# An antibody Fv against an XRE family transcriptional regulator

The target is an XRE family transcriptional regulator: MELQITLEAARVMMGYSLKEAAKLFDVHHQTLANWEQDPNKMKQKYVQLIPEIYHFPTANIFFGSKDEFIRYKLHNDSFLIK

The starting Fv, numbered sequentially along each chain: VH: QVQLVQSGAEVKKPGASVKVSCKASGYNVLHSLINWMRQAPGQGLEWMGWILFYDFFKTYADKFQGRVTFTLDTSISTAYMELSRLRSDDTAVYYCARRDVRSPDNRPLDIWGQGTLVTVSS VL: DVVMTQSPLSLPVTLGQPASISCRSSQSLLSSNGFITLHWYLQKPGQSPQLLIYEVSNRASGVPDRFSGSGSGTDFTLKISRVEAEDVGVYYCMQNRGPIITFGQGTKLEIK

Computed backbone of the complex, before any changes:
Amino acid sequence: MELQITLEAARVMMGYSLKEAAKLFDVHHQTLANWEQDPNKMKQKYVQLIPEIYHFPTANIFFGSKDEFIRYKLHNDSFLIK
Amino acid sequence: QVQLVQSGAEVKKPGASVKVSCKASGYNVLHSLINWMRQAPGQGLEWMGWILFYDFFKTYADKFQGRVTFTLDTSISTAYMELSRLRSDDTAVYYCARRDVRSPDNRPLDIWGQGTLVTVSS
Amino acid sequence: DVVMTQSPLSLPVTLGQPASISCRSSQSLLSSNGFITLHWYLQKPGQSPQLLIYEVSNRASGVPDRFSGSGSGTDFTLKISRVEAEDVGVYYCMQNRGPIITFGQGTKLEIK
Repeated sequence: MELQITLEAARVMMGYSLKEAAKLFDVHHQTLANWEQDPNKMKQKYVQLIPEIYHFPTANIFFGSKDEFIRYKLHNDSFLIK
Repeated sequence: QVQLVQSGAEVKKPGASVKVSCKASGYNVLHSLINWMRQAPGQGLEWMGWILFYDFFKTYADKFQGRVTFTLDTSISTAYMELSRLRSDDTAVYYCARRDVRSPDNRPLDIWGQGTLVTVSS
Repeated sequence: DVVMTQSPLSLPVTLGQPASISCRSSQSLLSSNGFITLHWYLQKPGQSPQLLIYEVSNRASGVPDRFSGSGSGTDFTLKISRVEAEDVGVYYCMQNRGPIITFGQGTKLEIK
């Protein structure tokens, strides 16, 4: 069972603002904000940059909606002690 | 009005624990990263760590690892900091402060709680 | 961790005169994407800290233009062109390059 975090959390772990991270992806910060709300809109070519930009494996990122993530966290809360 | 309201002052004995609350209002709390700081009397600000409301992800400063626990109650928009095995040098004002992670700009700690005095005395 | 060192730690100033506070970081605060993550806070007596300057030189909303910030890499300066009585308090620099935050020791500004 792998630890999963949101795309937004991965950015925050790096200490990046939306503008800072968007510059690294070569997109407008509003585009990145939209991806963080609906990761299904993030094209695979940008997903492949995540390990390079955030230093975080894509396998550990939850690409479902935020509502699905909240339900996932509530179901698996016992596994998030650390 | 965007604000963070903290629980009231506490007096504790060495060896006890304290849990300070930080209630957010006036904005979408799911986009909050809550930082915890403390300030001993006459001293500077010391960062203790942060927790992200949306995914409960947290980071503790090394100094506090093993003694501090951050938790959330999203139903009442409240973050908690618990510090265990208290010593007299843990006497300080404890602050929560937010970063709005949806802000395009890097403006960390733009809203602060009013502070909670924790006094540890024998 | 990045160590933030402020000087002076105590700054008595005559009303109406300029003031300058130095902050030095142990590592460059310039990120690989060109941003510099250095901020200034003011804690007035009896109050919580408040954001004054973000990303070196940008004034937060409501901050008077007598406050200015400058610097690069590892050396940063906060200037007050003419000190007013309401400027009394403790000034902190802070860095957030990455997930770990560190503050300078604080500079106490007082009217002499």

All structures and binding outcomes here are computational predictions, and none has been measured.

## Light CDR1 and heavy CDR3

The first candidate, with histidine in place of light Phe35, scores below the starting design, our initial template. The phenylalanine rests against target Glu20 and Lys23, and a smaller, more polar ring may cover their aliphatic stems less well. The variant cannot be placed reliably, so this is an inference.

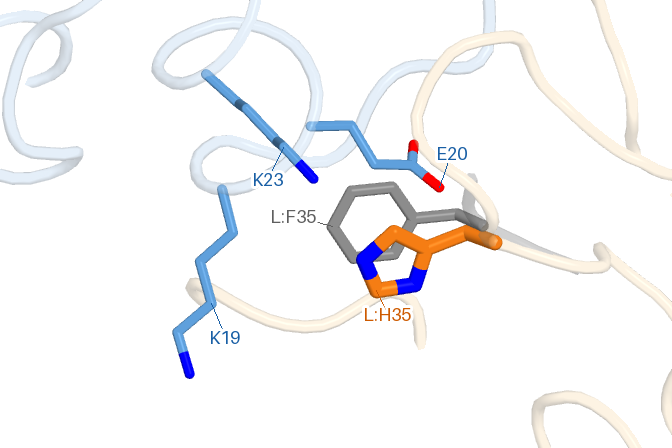
Histidine in place of light Phe35, with the old side chain gray, the new one orange, and target Lys19, Glu20 and Lys23 blue. Each close-up shows one of several predicted models, with close polar atoms joined by dashes; a bond that most other predictions lack is treated as absent in the text.

Aspartate in place of heavy Pro104 is predicted to bind far worse. The proline lies against target Lys19 and His29, while its backbone hydrogen-bonds to target Ser17 and the main chain of Lys19. No dependable pose emerges for the variant, but the ring probably holds CDR3 in shape for those bonds.

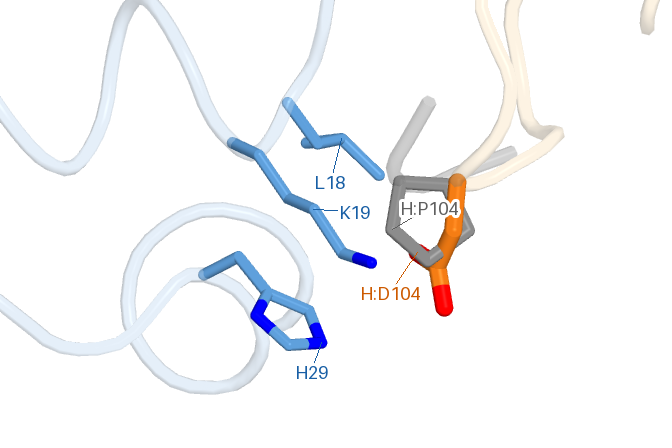
Aspartate in place of heavy Pro104, beside target Leu18, Lys19 and His29.

## The CDR2 loops

With tyrosine in place of heavy Lys58, predicted affinity is about the same. The lysine has no consistent partner, whereas the tyrosine reaches target Leu80. That contact near the target's C-terminus seems to add little, and lysine stays.

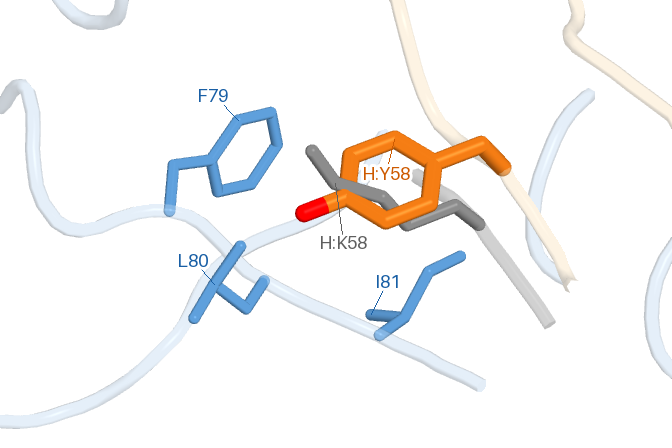
Tyrosine in place of heavy Lys58, near target Phe79, Leu80 and Ile81.

Tyrosine in place of light Glu55 ranks far lower. The glutamate sits close to target Glu20, so removing its charge might have been expected to relieve repulsion. The ring may be too bulky, but the variant's pose is uncertain and the contacts do not explain the loss.

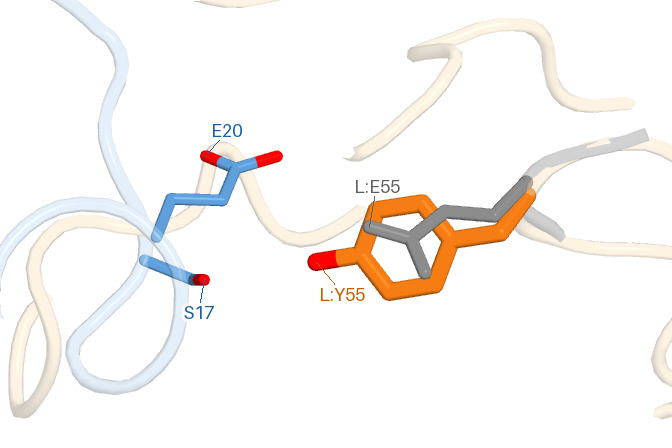
Tyrosine in place of light Glu55, overlaid on the template's pose with target Ser17 and Glu20.

## Heavy CDR1 and CDR3

Arginine in place of heavy His31, together with alanine in place of heavy Pro104, scores below the template. His31 only grazes target Glu8, Gln37 and Lys66, so the closely engaged proline is the likelier cause. With paired changes and no trustworthy pose, however, the effects cannot be separated.

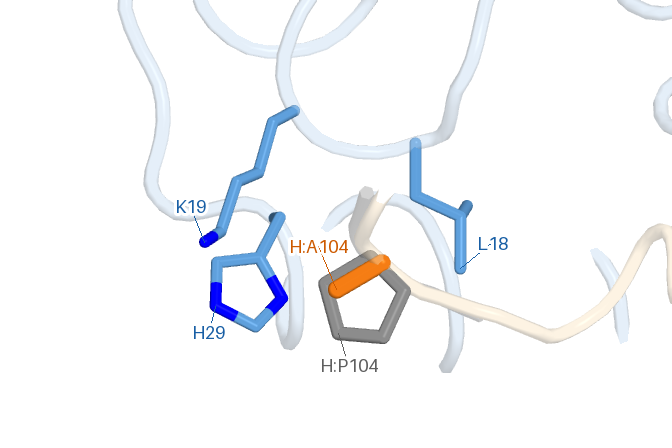
Alanine in place of heavy Pro104, with target Leu18, Lys19 and His29.

Asparagine in place of heavy Pro104 is predicted to be very harmful. The proline's fit against target Ser17, Lys19 and His29 again gives way to an uncertain pose. Since a neutral amide also fares badly, aspartate's charge is unlikely to be the whole problem, and loss of the rigid ring is the common thread.

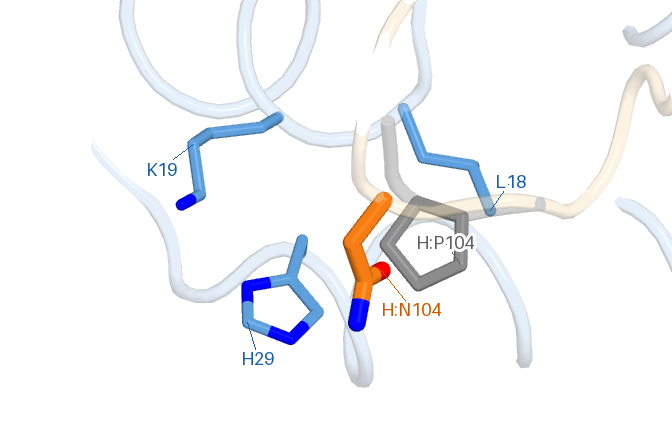
Asparagine in place of heavy Pro104, with target Leu18, Lys19 and His29.

## Light CDR1 and CDR3

A candidate with arginine in place of light Ser31 and methionine in place of light Arg97 ranks higher and becomes the template. Neither original residue holds a lasting contact. Arg31 now hydrogen-bonds to the backbone of target Met14 and Gly15, leans on target Tyr16 and forms a salt bridge with target Glu20, a good use of its long reach and multiple donors. Met97 merely brushes target Met14 and Gly15, and heavy Arg99 no longer sits near the like-charged target Arg11. The contacts point toward Arg31, but neither change is tested alone.

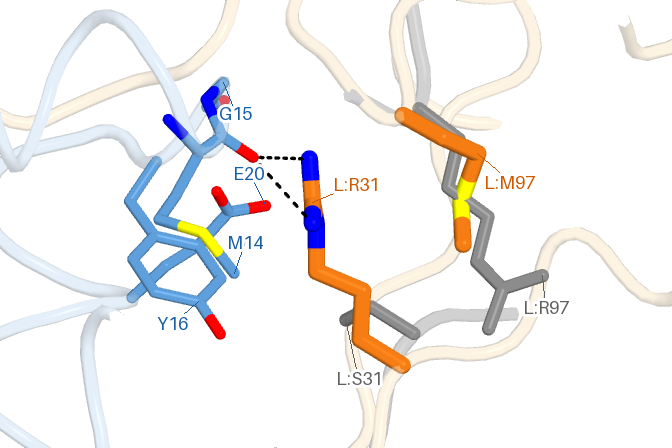
Arginine in place of light Ser31 and methionine in place of light Arg97, with target Met14, Gly15, Tyr16 and Glu20.

## Heavy CDR2 and CDR3

Predicted affinity is higher with asparagine in place of heavy Tyr54, and the change is carried forward. The tyrosine lies against target Thr6 and Lys66. Asparagine keeps the Lys66 contact and adds a hydrogen bond to it, suggesting that a compact amide suits this polar spot. The gain comes even though heavy Arg99 is again close to target Arg11.

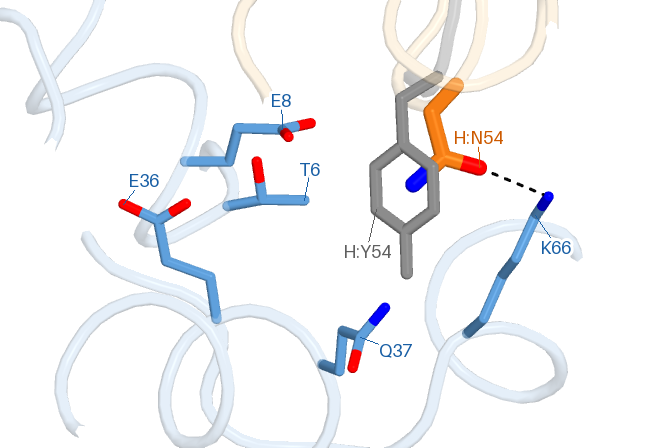
Asparagine in place of heavy Tyr54, among target Thr6, Glu8, Glu36, Gln37 and Lys66.

Threonine in place of heavy Val101, combined with aspartate in place of heavy Pro104, scores far below the template. Threonine preserves valine's contacts with target Arg11 and Val12 and hydrogen-bonds to target Glu8. Aspartate bonds to target His29 but loses proline's backbone bonds. The salt bridge from heavy Asp105 to target Lys19 also goes, as does the bond from light Asn33 to target Lys23. Given its earlier showing alone, aspartate is the probable cause.

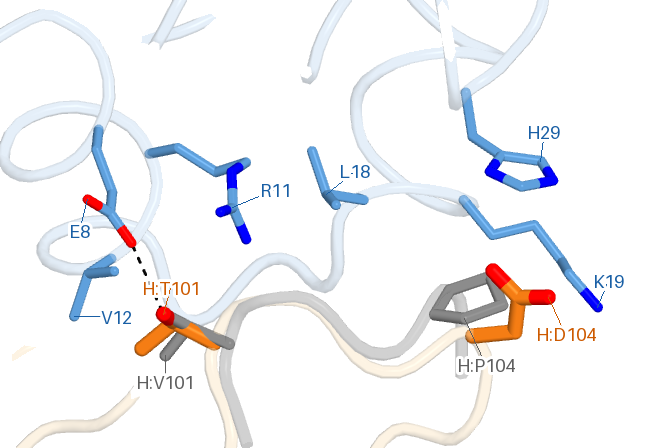
Threonine in place of heavy Val101 and aspartate in place of heavy Pro104, with target Glu8, Arg11, Val12, Lys19 and His29.

Leucine in place of heavy Ser103 is predicted to be harmless but no improvement, so serine remains. Either residue only skims target Leu18, apparently leaving the larger hydrophobic group little to bury against.

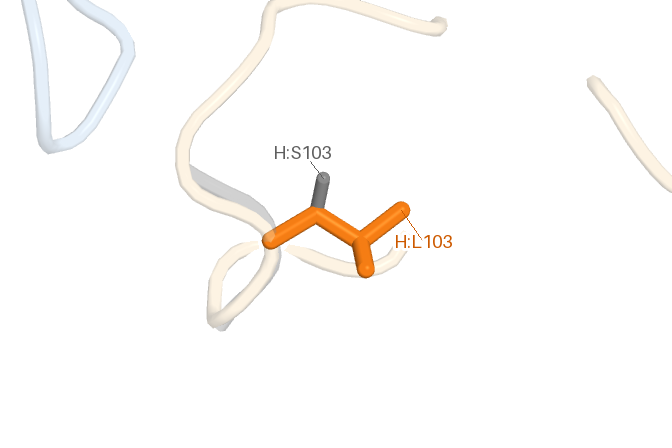
Leucine in place of heavy Ser103, with no target residue near enough to draw.

## Light CDR1

Serine in place of light Asn33 is predicted to be helpful and joins the template. Asparagine hydrogen-bonds to the backbone of target Glu20, whereas serine bonds to its side chain and nestles against it, keeping the contacts with target Lys23 and Leu24. Light Arg31 now also packs against that glutamate, light Glu55 is no longer close to it, and heavy Tyr60 meets target Lys82. The shorter side chain plausibly lets the loop fit more closely around target Glu20.

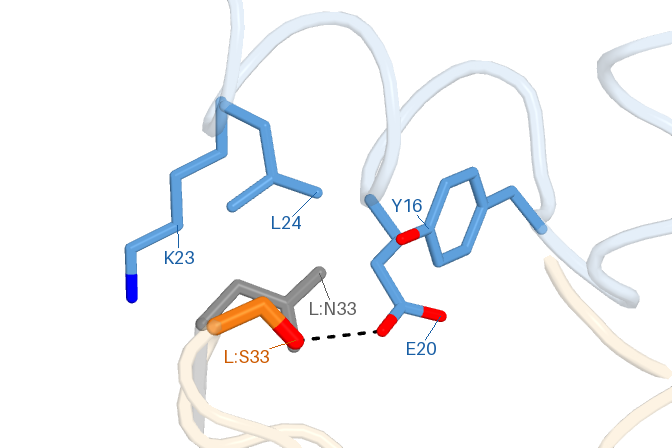
Serine in place of light Asn33, with target Tyr16, Glu20, Lys23 and Leu24.

## Heavy CDR3

Tryptophan in place of heavy Arg99 ranks about level with the template and is not kept. Arginine hydrogen-bonds to the backbone of target Tyr16 but lies near target Arg11. Tryptophan exchanges both the bond and the repulsion for packing against target Val12, Gly15 and Tyr16, seemingly an even trade.

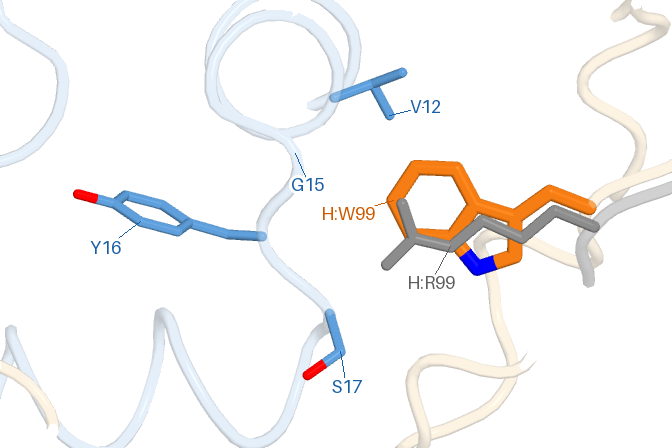
Tryptophan in place of heavy Arg99, with target Val12, Gly15, Tyr16 and Ser17.

With glycine in place of heavy Val101, the Fv is predicted to bind worse. Valine covers target Val12 and makes a backbone hydrogen bond to target Arg11. Glycine does neither, having only glancing contact with target Glu8, Arg11 and Leu18. Lost packing and a looser loop may both contribute.

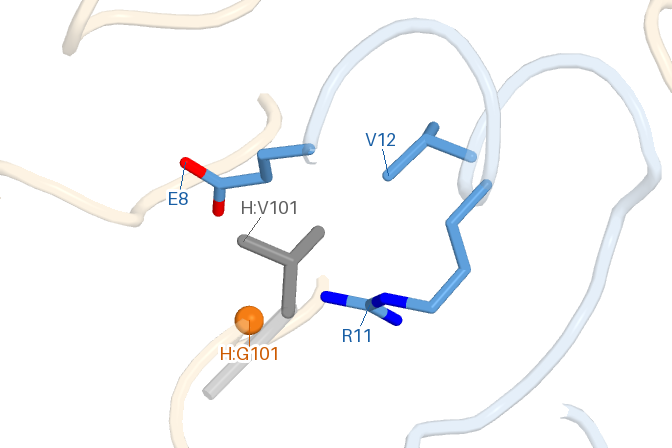
Glycine in place of heavy Val101, near target Glu8, Arg11 and Val12.

## Heavy CDR2 and its surroundings

Aspartate in place of heavy Lys58 leaves predicted affinity essentially unchanged, and the template stands. By now the lysine touches target Lys82. Aspartate finds no regular partner and heavy Tyr60 loses Lys82 too, while heavy Leu52 and Asp55 pick up target Val12 and Glu8, respectively. As with tyrosine, the position looks tolerant.

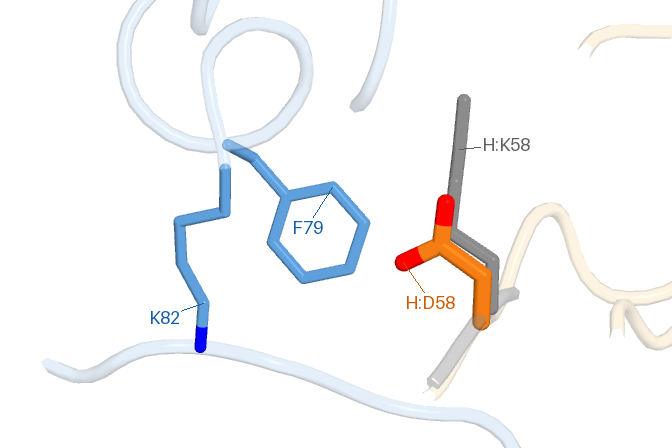
Aspartate in place of heavy Lys58, near target Phe79 and Lys82.

Lysine in place of heavy Asp55, with tyrosine in place of heavy Ser103 in CDR3, ranks lower. Asp55 is near the like-charged target Glu8, but it also touches and hydrogen-bonds to target Thr6. Lysine settles on neither, and heavy Trp50, Leu52 and Asn54 lose interactions with target Met13, Ala9 and Lys66, respectively. Tyr103, like serine, hardly reaches target Leu18, so a disturbed CDR2 is the likelier explanation, though that change is not isolated.

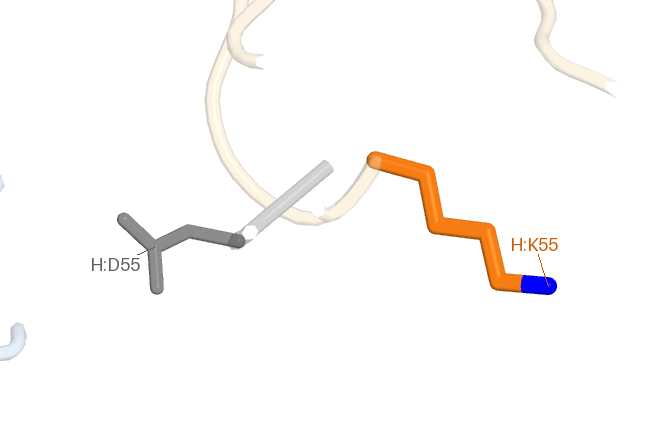
Lysine in place of heavy Asp55, with the template overlaid on the new pose and no target residue near enough to draw.

Predicted affinity is far lower with aspartate in place of heavy Leu52 and arginine in place of heavy Thr59. Leu52 sits on target Ala9, and Thr59 just reaches target Met13. Charges are probably costly against this nonpolar helical face, but no reliable pose is available and either change could be responsible.

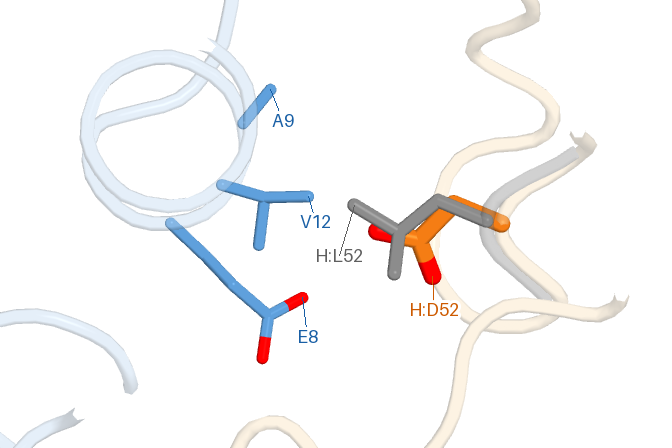
Aspartate in place of heavy Leu52, overlaid on the template's pose with target Glu8, Ala9 and Val12.

## The whole interface

The best design carries asparagine in place of heavy Tyr54, arginine in place of light Ser31, serine in place of light Asn33 and methionine in place of light Arg97. It is predicted to bind far better than the start, and its interface is modelled with confidence.

Its sequence: VH: QVQLVQSGAEVKKPGASVKVSCKASGYNVLHSLINWMRQAPGQGLEWMGWILFNDFFKTYADKFQGRVTFTLDTSISTAYMELSRLRSDDTAVYYCARRDVRSPDNRPLDIWGQGTLVTVSS VL: DVVMTQSPLSLPVTLGQPASISCRSSQSLLRSSGFITLHWYLQKPGQSPQLLIYEVSNRASGVPDRFSGSGSGTDFTLKISRVEAEDVGVYYCMQNMGPIITFGQGTKLEIK

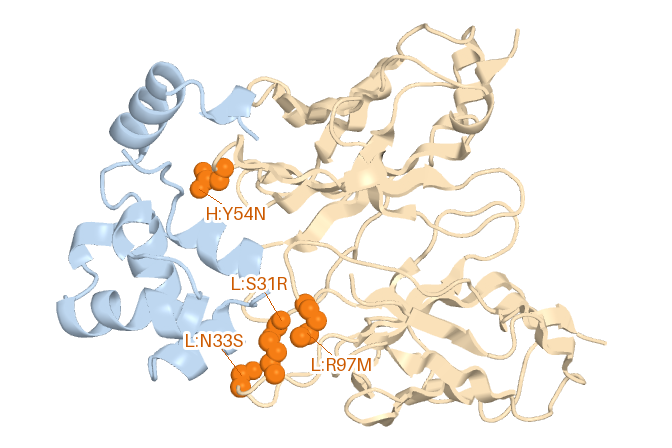
The final complex, with the target pale blue, the Fv pale orange and side chains that differ from the start as orange spheres.

The predictions favor nonpolar cover for target Ala9, Val12 and Met13, supplied by heavy Leu33, Trp50, Leu52, Phe57 and Val101 and light Pro99. They favor keeping heavy Pro104 against target Ser17, Lys19 and His29, with heavy Asp105 pairing with that lysine. Around target Glu20, the preferred light chain has a long cation at 31 (tested only alongside Met97), a small hydroxyl at 33 and phenylalanine at 35. Short hydrogen-bonding side chains at heavy 54 and 55 suit target Lys66 and Thr6.

Single changes at heavy 58, 99 and 103 make little predicted difference. The predictions argue against replacing heavy Pro104, stripping the side chain from heavy 101, putting tyrosine at light 55 or adding charges at heavy 52 and 59 together. A nearby like charge is not, by itself, reason enough to replace a residue.